User: Which surface of the preprotein translocase subunit SecA does this nanobody cover?
Target sequence, possibly a single domain: MVRASGLNATVVYDIFSGKSRPGRDHAIMLAFGLKCTLRETQRLLRLAGVSELWCKQRRDAIIIWCIRNGFDRIATDDELYRMGEATLLPAD
Starting nanobody: QVQLVESGGGLVQPGRSLRLSCAASGYSISRRLMAWYRQAPGKQRELVASIYSDGRTEYADSVKGRFTISRDNGKNTVYLQMNSLKPEDTAVYYCNVPNTDYWGQGTQVTVSS

Folding the sequences together gives this model.
């Protein structure tokens, strides 16, 4: 879970324990690490207090498509990069 | 149109090995998280192993060191090598793309002396 989300174990623990509130991209990465469907991802974003993915926003539409097509976080970031959008995990 | 077909299950004695295959059609597995789940009679389905697009793997504690998940993107196939099988591994094993609804039909693994 932790490595799959792109977040280290401490960050994941802090979010679940309520010690840290995730930024939107971190919440999306957590949804990938938890193997969430699109519906579950949108619920996680709401619970995290950030905006849900919106299909009329280009970057969000790419993420929605990737989730619906079974892409993991790594492949989703590759698609975001290829399409000229900011990745979820900052580039090295 | 998307199909996942599991094979390789069977009846084996404790301590023996089986290799499960999951052949995908209708889409490529190469960019996808792939997983094996199992469900024993009367129990909830549990995650056994998962493999990410970059080849990283995760395992349930009960199978670590005994089971190995792998992928062959050229054959569009995911494998589960199950070594040192125990009676408690008896279950129907399912291939799945976890963040979707794509499930295989399952293959029965029975470990009995």
């Amino acid at each position: 879970m932790v490595r799959a989300s792109g977040l280290n174990a401490t960050v994941v623990y802090d979010i679940f324990s309520g010690k840290s509130r995730p930024g939107r991209d971190h919440a999306i990465m957590l949804a990938f690490g938890l193997k969430c469907t699109l519906r579950e991802t949108q619920r996680l974003l709401r619970l995290a207090g950030v905006s849900e993915l919106w299909c009329k926003q280009r970057r969000d539409a790419i993420i929605i498509w990737c989730i619906r097509n079974g892409f993991d976080r790594i492949a989703t970031d590759d698609e975001l990069y290829r399409m000229g959008e900011a990745t979820l995990l900052p580039a090295d | 149109q998307v199909q996942l077909v599991e094979s390789g299950g069977g009846l084996v004695q404790p301590g023996r090995s089986l290799r499960l295959s999951c052949a995908a059609s209708g889409y490529s597995i190469s960019r996808r998280l792939m997983a094996w789940y199992r469900q024993a009679p009367g129990k909830q389905r549990e995650l056994v192993a998962s493999i990410y697009s970059d080849g990283r793997t995760e395992y349930a504690d009960s199978v670590k060191g005994r089971f190995t998940i792998s992928r062959d993107n050229g054959k569009n196939t995911v494998y589960l090598q199950m070594n040192s099988l125990k009676p408690e591994d008896t279950a129907v094993y399912y291939c799945n793309v976890p963040n979707t609804d794509y499930w295989g039909q399952g293959t029965q693994v029975t470990v009995s002396s």

Expert: It covers a patch of loops and helices formed by the target's N-terminus, the loop around K35, and the stretch around G70, F71 and D72. Numbering runs sequentially along each chain, not by an antibody scheme. All structures and effects here come from computational prediction, not measurement.

User: The first step is R32Y/E58S/N99D. The binder's R32 hydrogen-bonds to the target's N69 backbone and lies against G70 and F71, E58 forms a salt bridge with K35, and N99 touches G70 and bonds to the F71 backbone. How do you rate its predicted effect on binding?

Expert: Very harmful, most likely. No reliable pose emerges. Losing the salt bridge and altering two hydrogen-bonding side chains could each matter, but the effects can't be separated.

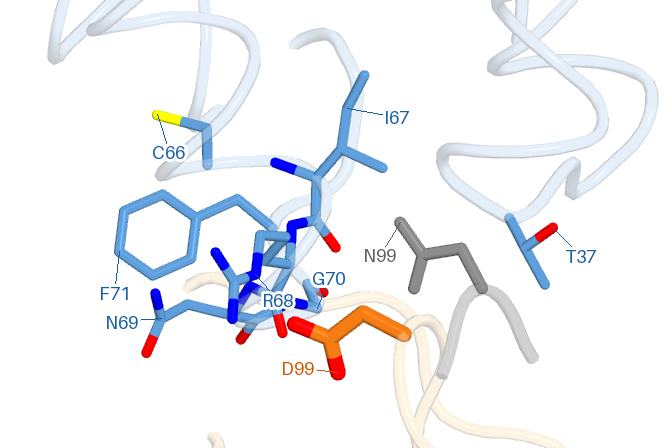
N99D laid onto the earlier pose near target G70 and F71, with the old side chain gray, the new one orange and target residues blue. Each close-up shows one of several predicted models, with close polar atoms joined by dashes; the text goes by what most predictions agree on, which may be fewer bonds.

User: Does Y52H/D54H/P98I push predicted affinity up or down? The binder's Y52 rests on target A4 and D72 and hydrogen-bonds to K35, while D54 touches I74 and P98 touches K35.

Expert: Far down. The model finds no convincing placement. Histidine may be too short to replace tyrosine, though this step alone can't single it out.

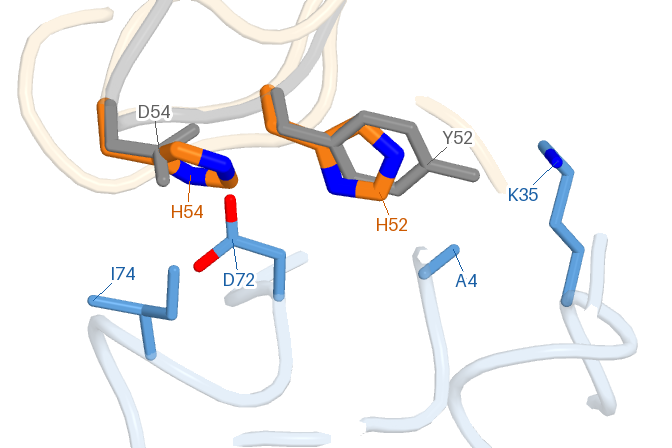
Y52H and D54H with target A4, K35, D72 and I74.

User: The binder's R31 lies on target F71, makes a backbone-to-backbone hydrogen bond with D72, bonds to the A75 backbone and forms a salt bridge with E79. Is modelled binding lower or higher after R31→P?

Expert: Neither; essentially the same. Proline keeps the F71 contact and the D72 bond but gives up A75 and E79. Those polar contacts may be worth little, or proline's rigidity may offset their loss.

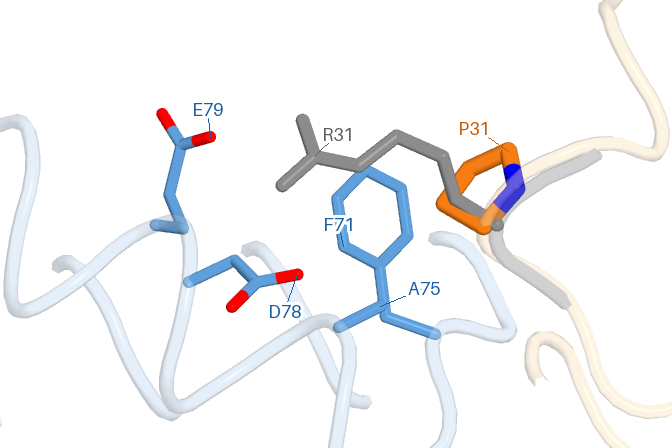
R31→P with target F71, A75 and E79.

User: Would you expect R31I/Y52N/R56W to loosen the hold? Binder R31 and Y52 have the contacts just described, and R56 sits near the target's like-charged R73.

Expert: Yes, it is predicted to loosen greatly, with no dependable pose. Any relief of charge repulsion may be outweighed by losing the tyrosine ring or adding ill-fitting side chains.

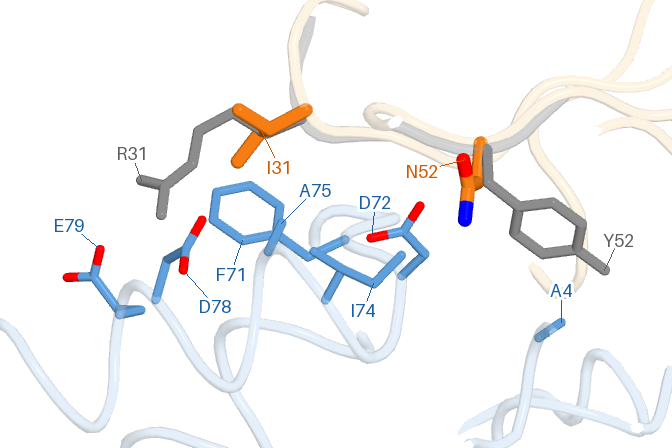
R31I and Y52N laid onto the earlier pose near target A4, F71 and D72.

User: The binder's V97, in CDR3, sits against target G70. Is the V97→Y variant predicted to bind more strongly?

Expert: No, it appears to bind more weakly, and its placement is uncertain. Glycine lets the binder come close to the target's backbone, which may leave no room for a large ring.

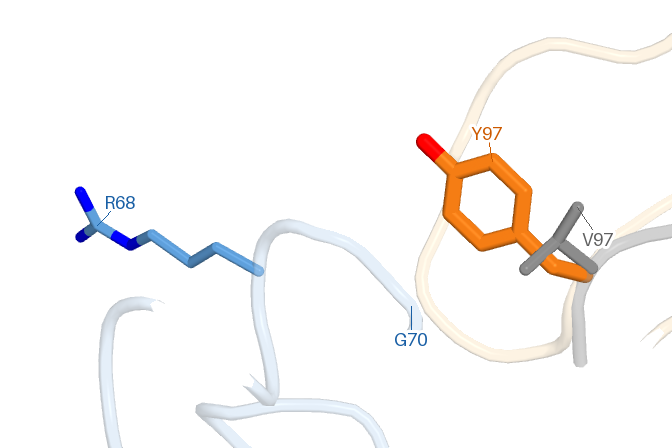
V97→Y with target R68 and G70.

User: Rate E58→V, at the binder residue that forms the salt bridge with target K35.

Expert: Harmful in the prediction, with no well-defined pose. Valine can't pair with lysine's positive charge, so the likeliest reading is that the salt bridge helps hold the complex together.

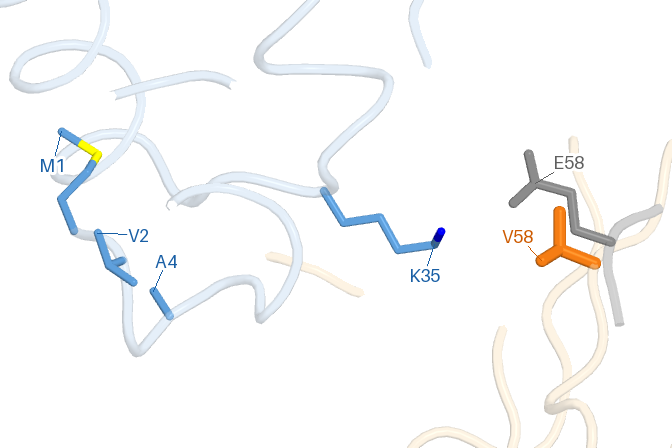
E58→V with target M1, A4 and K35.

User: I'd welcome your opinion on R31P/D54H/P98I. The binder's R31 touches target F71, D72, A75 and E79, D54 touches I74, and P98 touches K35. Does affinity go up or down?

Expert: Up, by the prediction, and this becomes the best design so far. P31 keeps F71 and the D72 bond, H54 rests on I74, and I98 on K35. The binder's N99 now hydrogen-bonds to the target's K35 and C36 backbones and touches T37. Both V97 and N99 leave G70, and R56 moves away from R73.

Replacing P98 may let CDR3 resettle, and histidine may suit the nonpolar I74 better than aspartate, but neither change is isolated. Both also appear in the second step, which casts suspicion on Y52→H there.

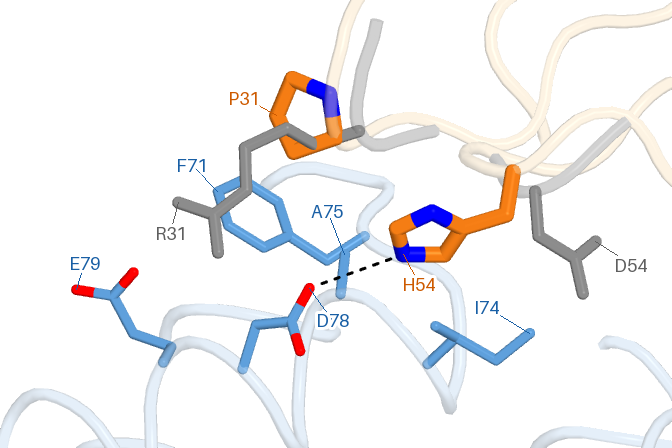
R31P and D54H with target F71, I74, A75 and E79.

User: On that new design, is computed binding lower or higher after S53V/E58M/N99V? Binder S53 hydrogen-bonds to target D72 through backbone and side chain, E58 pairs with K35, and N99 holds the K35–T37 loop.

Expert: Much lower, and no credible pose remains. Each change swaps a polar partner for a nonpolar side chain, so the loss may well be shared.

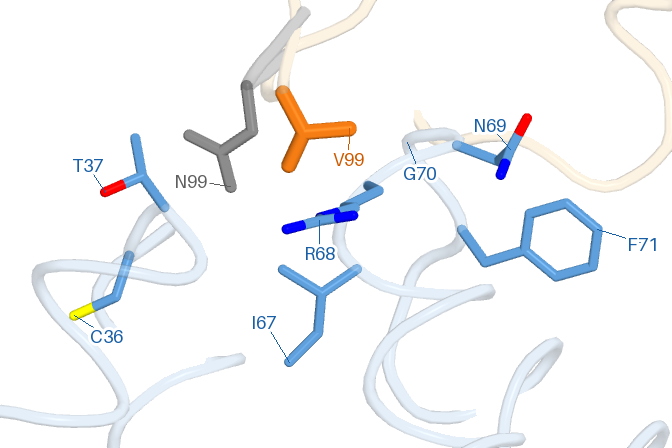
N99V laid onto the earlier pose near target C36, T37 and G70.

User: Should P31S/R32K/R56L loosen the hold? Binder P31 contacts target F71 and D72, R32 bonds to the N69 backbone and lies on G70 and F71, and R56 now touches A4.

Expert: Yes, the modelled hold is far looser. S31 keeps proline's contacts, and L56 touches target R3. K32 lies along N69, G70 and F71 without the hydrogen bond, while the binder's Y27 gains one to the N69 backbone. Lysine may be a poor substitute for arginine's flat, hydrogen-bonding tip, but these modest shifts don't explain so large a drop.

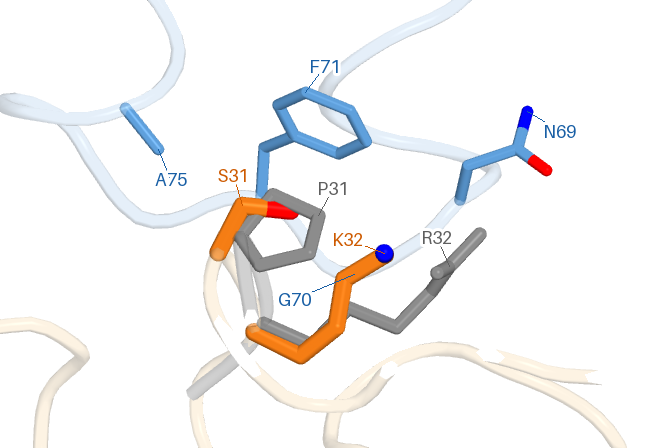
R32K and P31S with target N69, G70 and F71.

User: Is R32T/R56W/T100D predicted to bind more strongly? Binder R32 covers target N69 to F71, R56 touches A4, and T100 only grazes R68, N69 and G70.

Expert: No, it appears to bind far more weakly, without a settled pose. Threonine probably lacks arginine's reach, although the bulky tryptophan or the added negative charge could also be responsible.

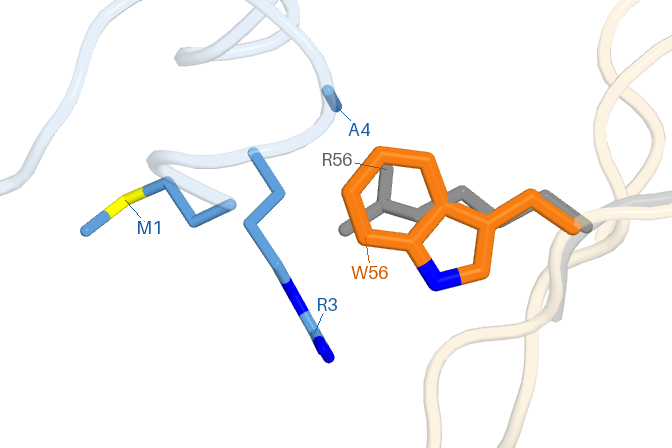
R56W laid onto the earlier pose near target M1, R3 and A4.

User: How do you rate Y52→H alone? The binder's tyrosine still rests on target A4 and D72 and bonds to K35.

Expert: Very harmful to predicted binding. H52 keeps only the A4 contact. Tyrosine's longer ring and hydroxyl seem to link separate parts of the target in a way histidine can't.

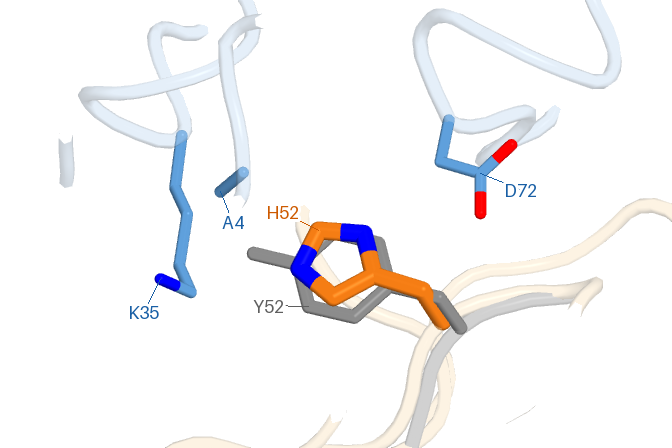
Y52→H with target A4, K35 and D72.

User: Which way does P31A/Y52L/H54E push affinity? Binder P31 contacts target F71 and D72, Y52 spans A4, K35 and D72, and H54 touches I74.

Expert: Sharply down in the model, with no trustworthy placement. Leucine can't hydrogen-bond to K35, alanine is more flexible than proline, and glutamate puts a charge beside the nonpolar I74. Any of these might contribute.

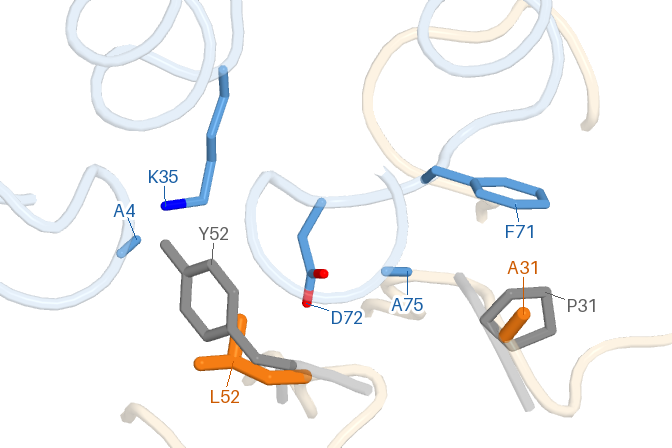
P31A and Y52L with target A4, K35, F71 and D72.

User: The binder's N99 bonds to the target's K35 and C36 backbones and touches T37. Is binding lower or higher after N99→I?

Expert: Predicted binding is much lower, and the pose is unresolved. Isoleucine is similar in size but has no amide, which suggests that this site needs hydrogen bonds to the target's backbone. That also fits the earlier variant containing N99→V.

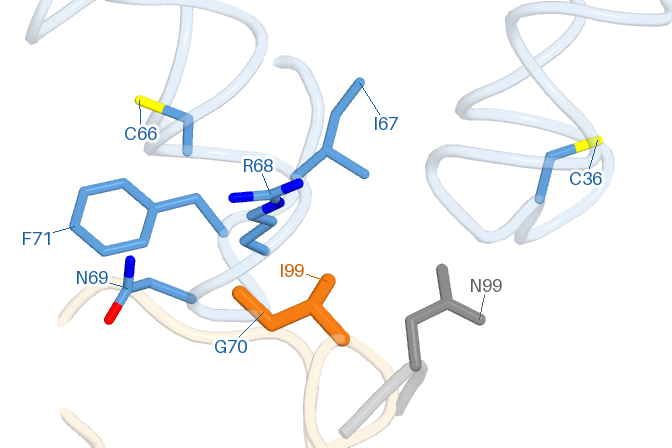
N99→I laid onto the earlier pose near target C36, G70 and F71.

User: Would you expect S50Y/Y52M/S53K to loosen the hold? Binder S50 just brushes target K35, Y52 spans A4, K35 and D72, and S53 bonds to D72.

Expert: Yes, I'd expect it to loosen a great deal; no clear pose forms. Lysine could in principle pair with D72, but larger residues at 50 and 53 may crowd the interface, while methionine lacks Y52's ring and hydroxyl.

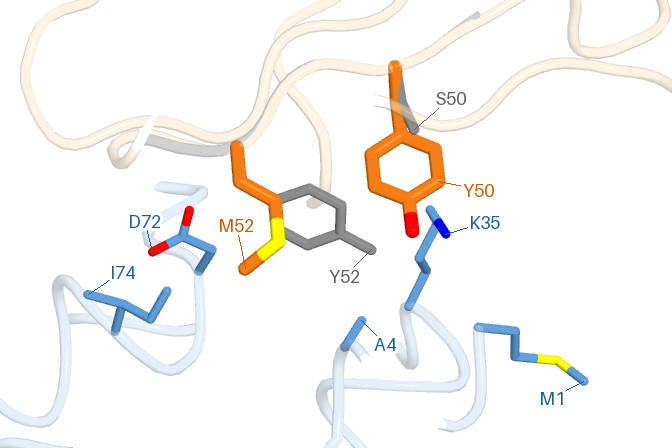
Y52M and S50Y laid onto the earlier pose near target A4, K35 and D72.

User: Binder P31 lies on target F71 and shares a backbone bond with D72. Is P31→S by itself predicted to bind more strongly?

Expert: No, it appears far weaker, with no reliable placement. Serine may offer F71 too little surface or leave CDR1 too flexible. This change could therefore account for much of the drop with P31S/R32K/R56L.

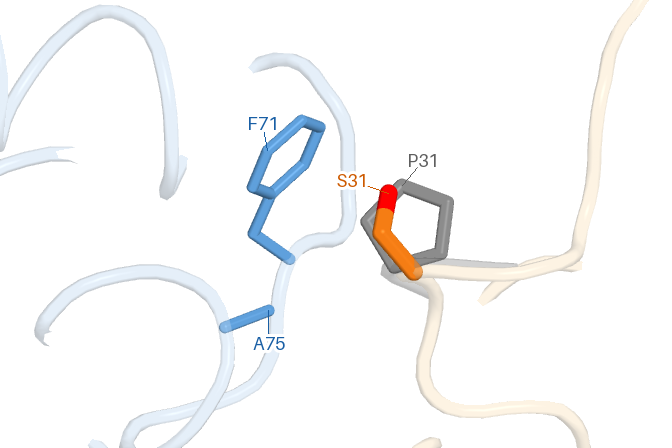
P31→S with target F71 and A75.

User: Rate P31→V, which puts another nonpolar residue at that binder position, beside target F71 and D72.

Expert: Very harmful, the prediction suggests, and again without a convincing pose. Nonpolar character alone seems insufficient. Proline may fix the loop in a useful shape, whereas the original arginine may compensate by reaching target A75 and E79.

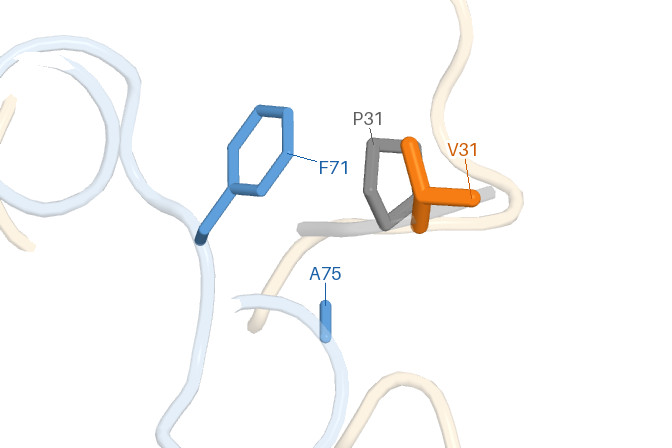
P31→V with target F71 and A75.

User: The binder's Y27, in CDR1, has no consistent contact with the target. Does Y27→F push affinity up or down?

Expert: Up, as modelled, making this the best design so far. F27 has no consistent target contact either, so direct contacts don't explain the gain. Removing the hydroxyl might change how CDR1 settles, but that is a guess.

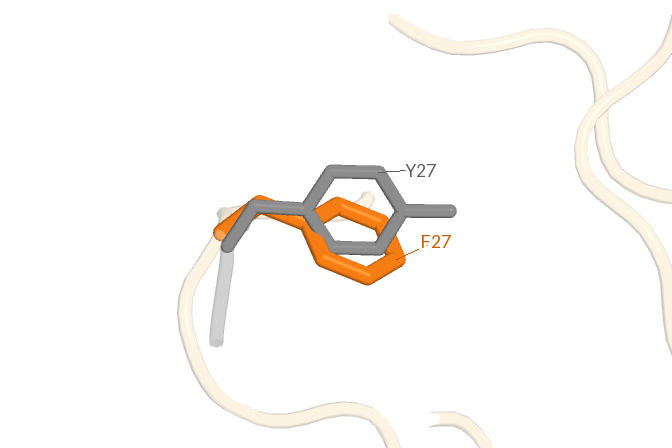
Y27→F, with no target residue close enough to be drawn.

User: With F27 in place, is binding lower or higher after Y52→H? The binder's tyrosine still touches target A4 and D72 and bonds to K35.

Expert: Lower in the prediction, though less drastically than before. H52 again keeps A4 and loses D72 and K35, supporting the idea that this position needs tyrosine's reach.

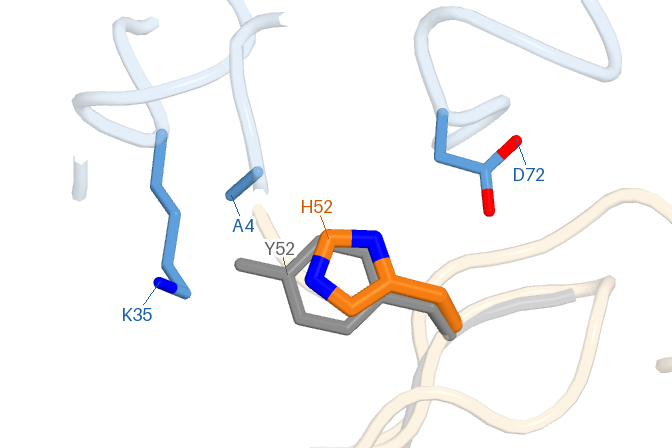
Y52→H with target A4, K35 and D72.

User: Which design comes out best overall?

Expert: The one carrying Y27F/R31P/D54H/P98I. Its predicted binding is far better than the starting nanobody's, although the modelled interface is only moderately certain.
Final sequence: QVQLVESGGGLVQPGRSLRLSCAASGFSISPRLMAWYRQAPGKQRELVASIYSHGRTEYADSVKGRFTISRDNGKNTVYLQMNSLKPEDTAVYYCNVINTDYWGQGTQVTVSS

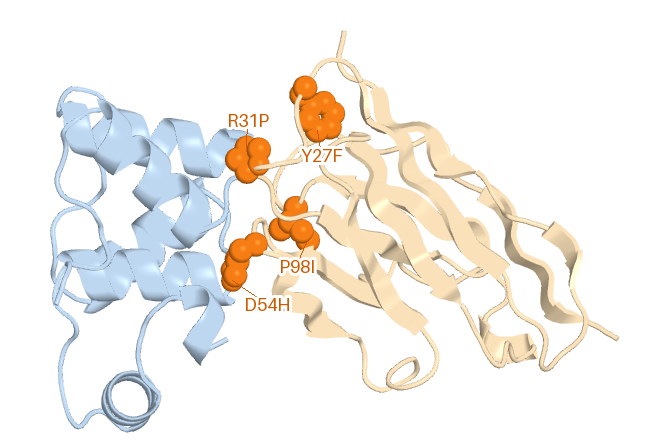
The final complex, with the target pale blue, the binder pale orange and the side chains that differ from the start as orange spheres.

User: What does this target want from a binder?

Expert: The predictions favor a binder that grips both the K35 loop and the N69–D72 stretch. Around target K35, they favor tyrosine at binder position 52, glutamate at 58 for the salt bridge, and asparagine at 99 for hydrogen bonds to the backbone. Single changes support each of these.

Against target F71, they favor proline at 31, with arginine comparable in the starting design. The binder's R32 along N69 to F71 and S53 at D72 also look worth keeping, though they are only changed in combination. H54 against target I74 and I98 against K35 are favored as part of a set with P31, and F27 helps without a clear contact.

The predictions argue against serine or valine at binder position 31, histidine at 52, nonpolar replacements at 58 or 99, and, in the starting design, a large ring at 97 beside target G70.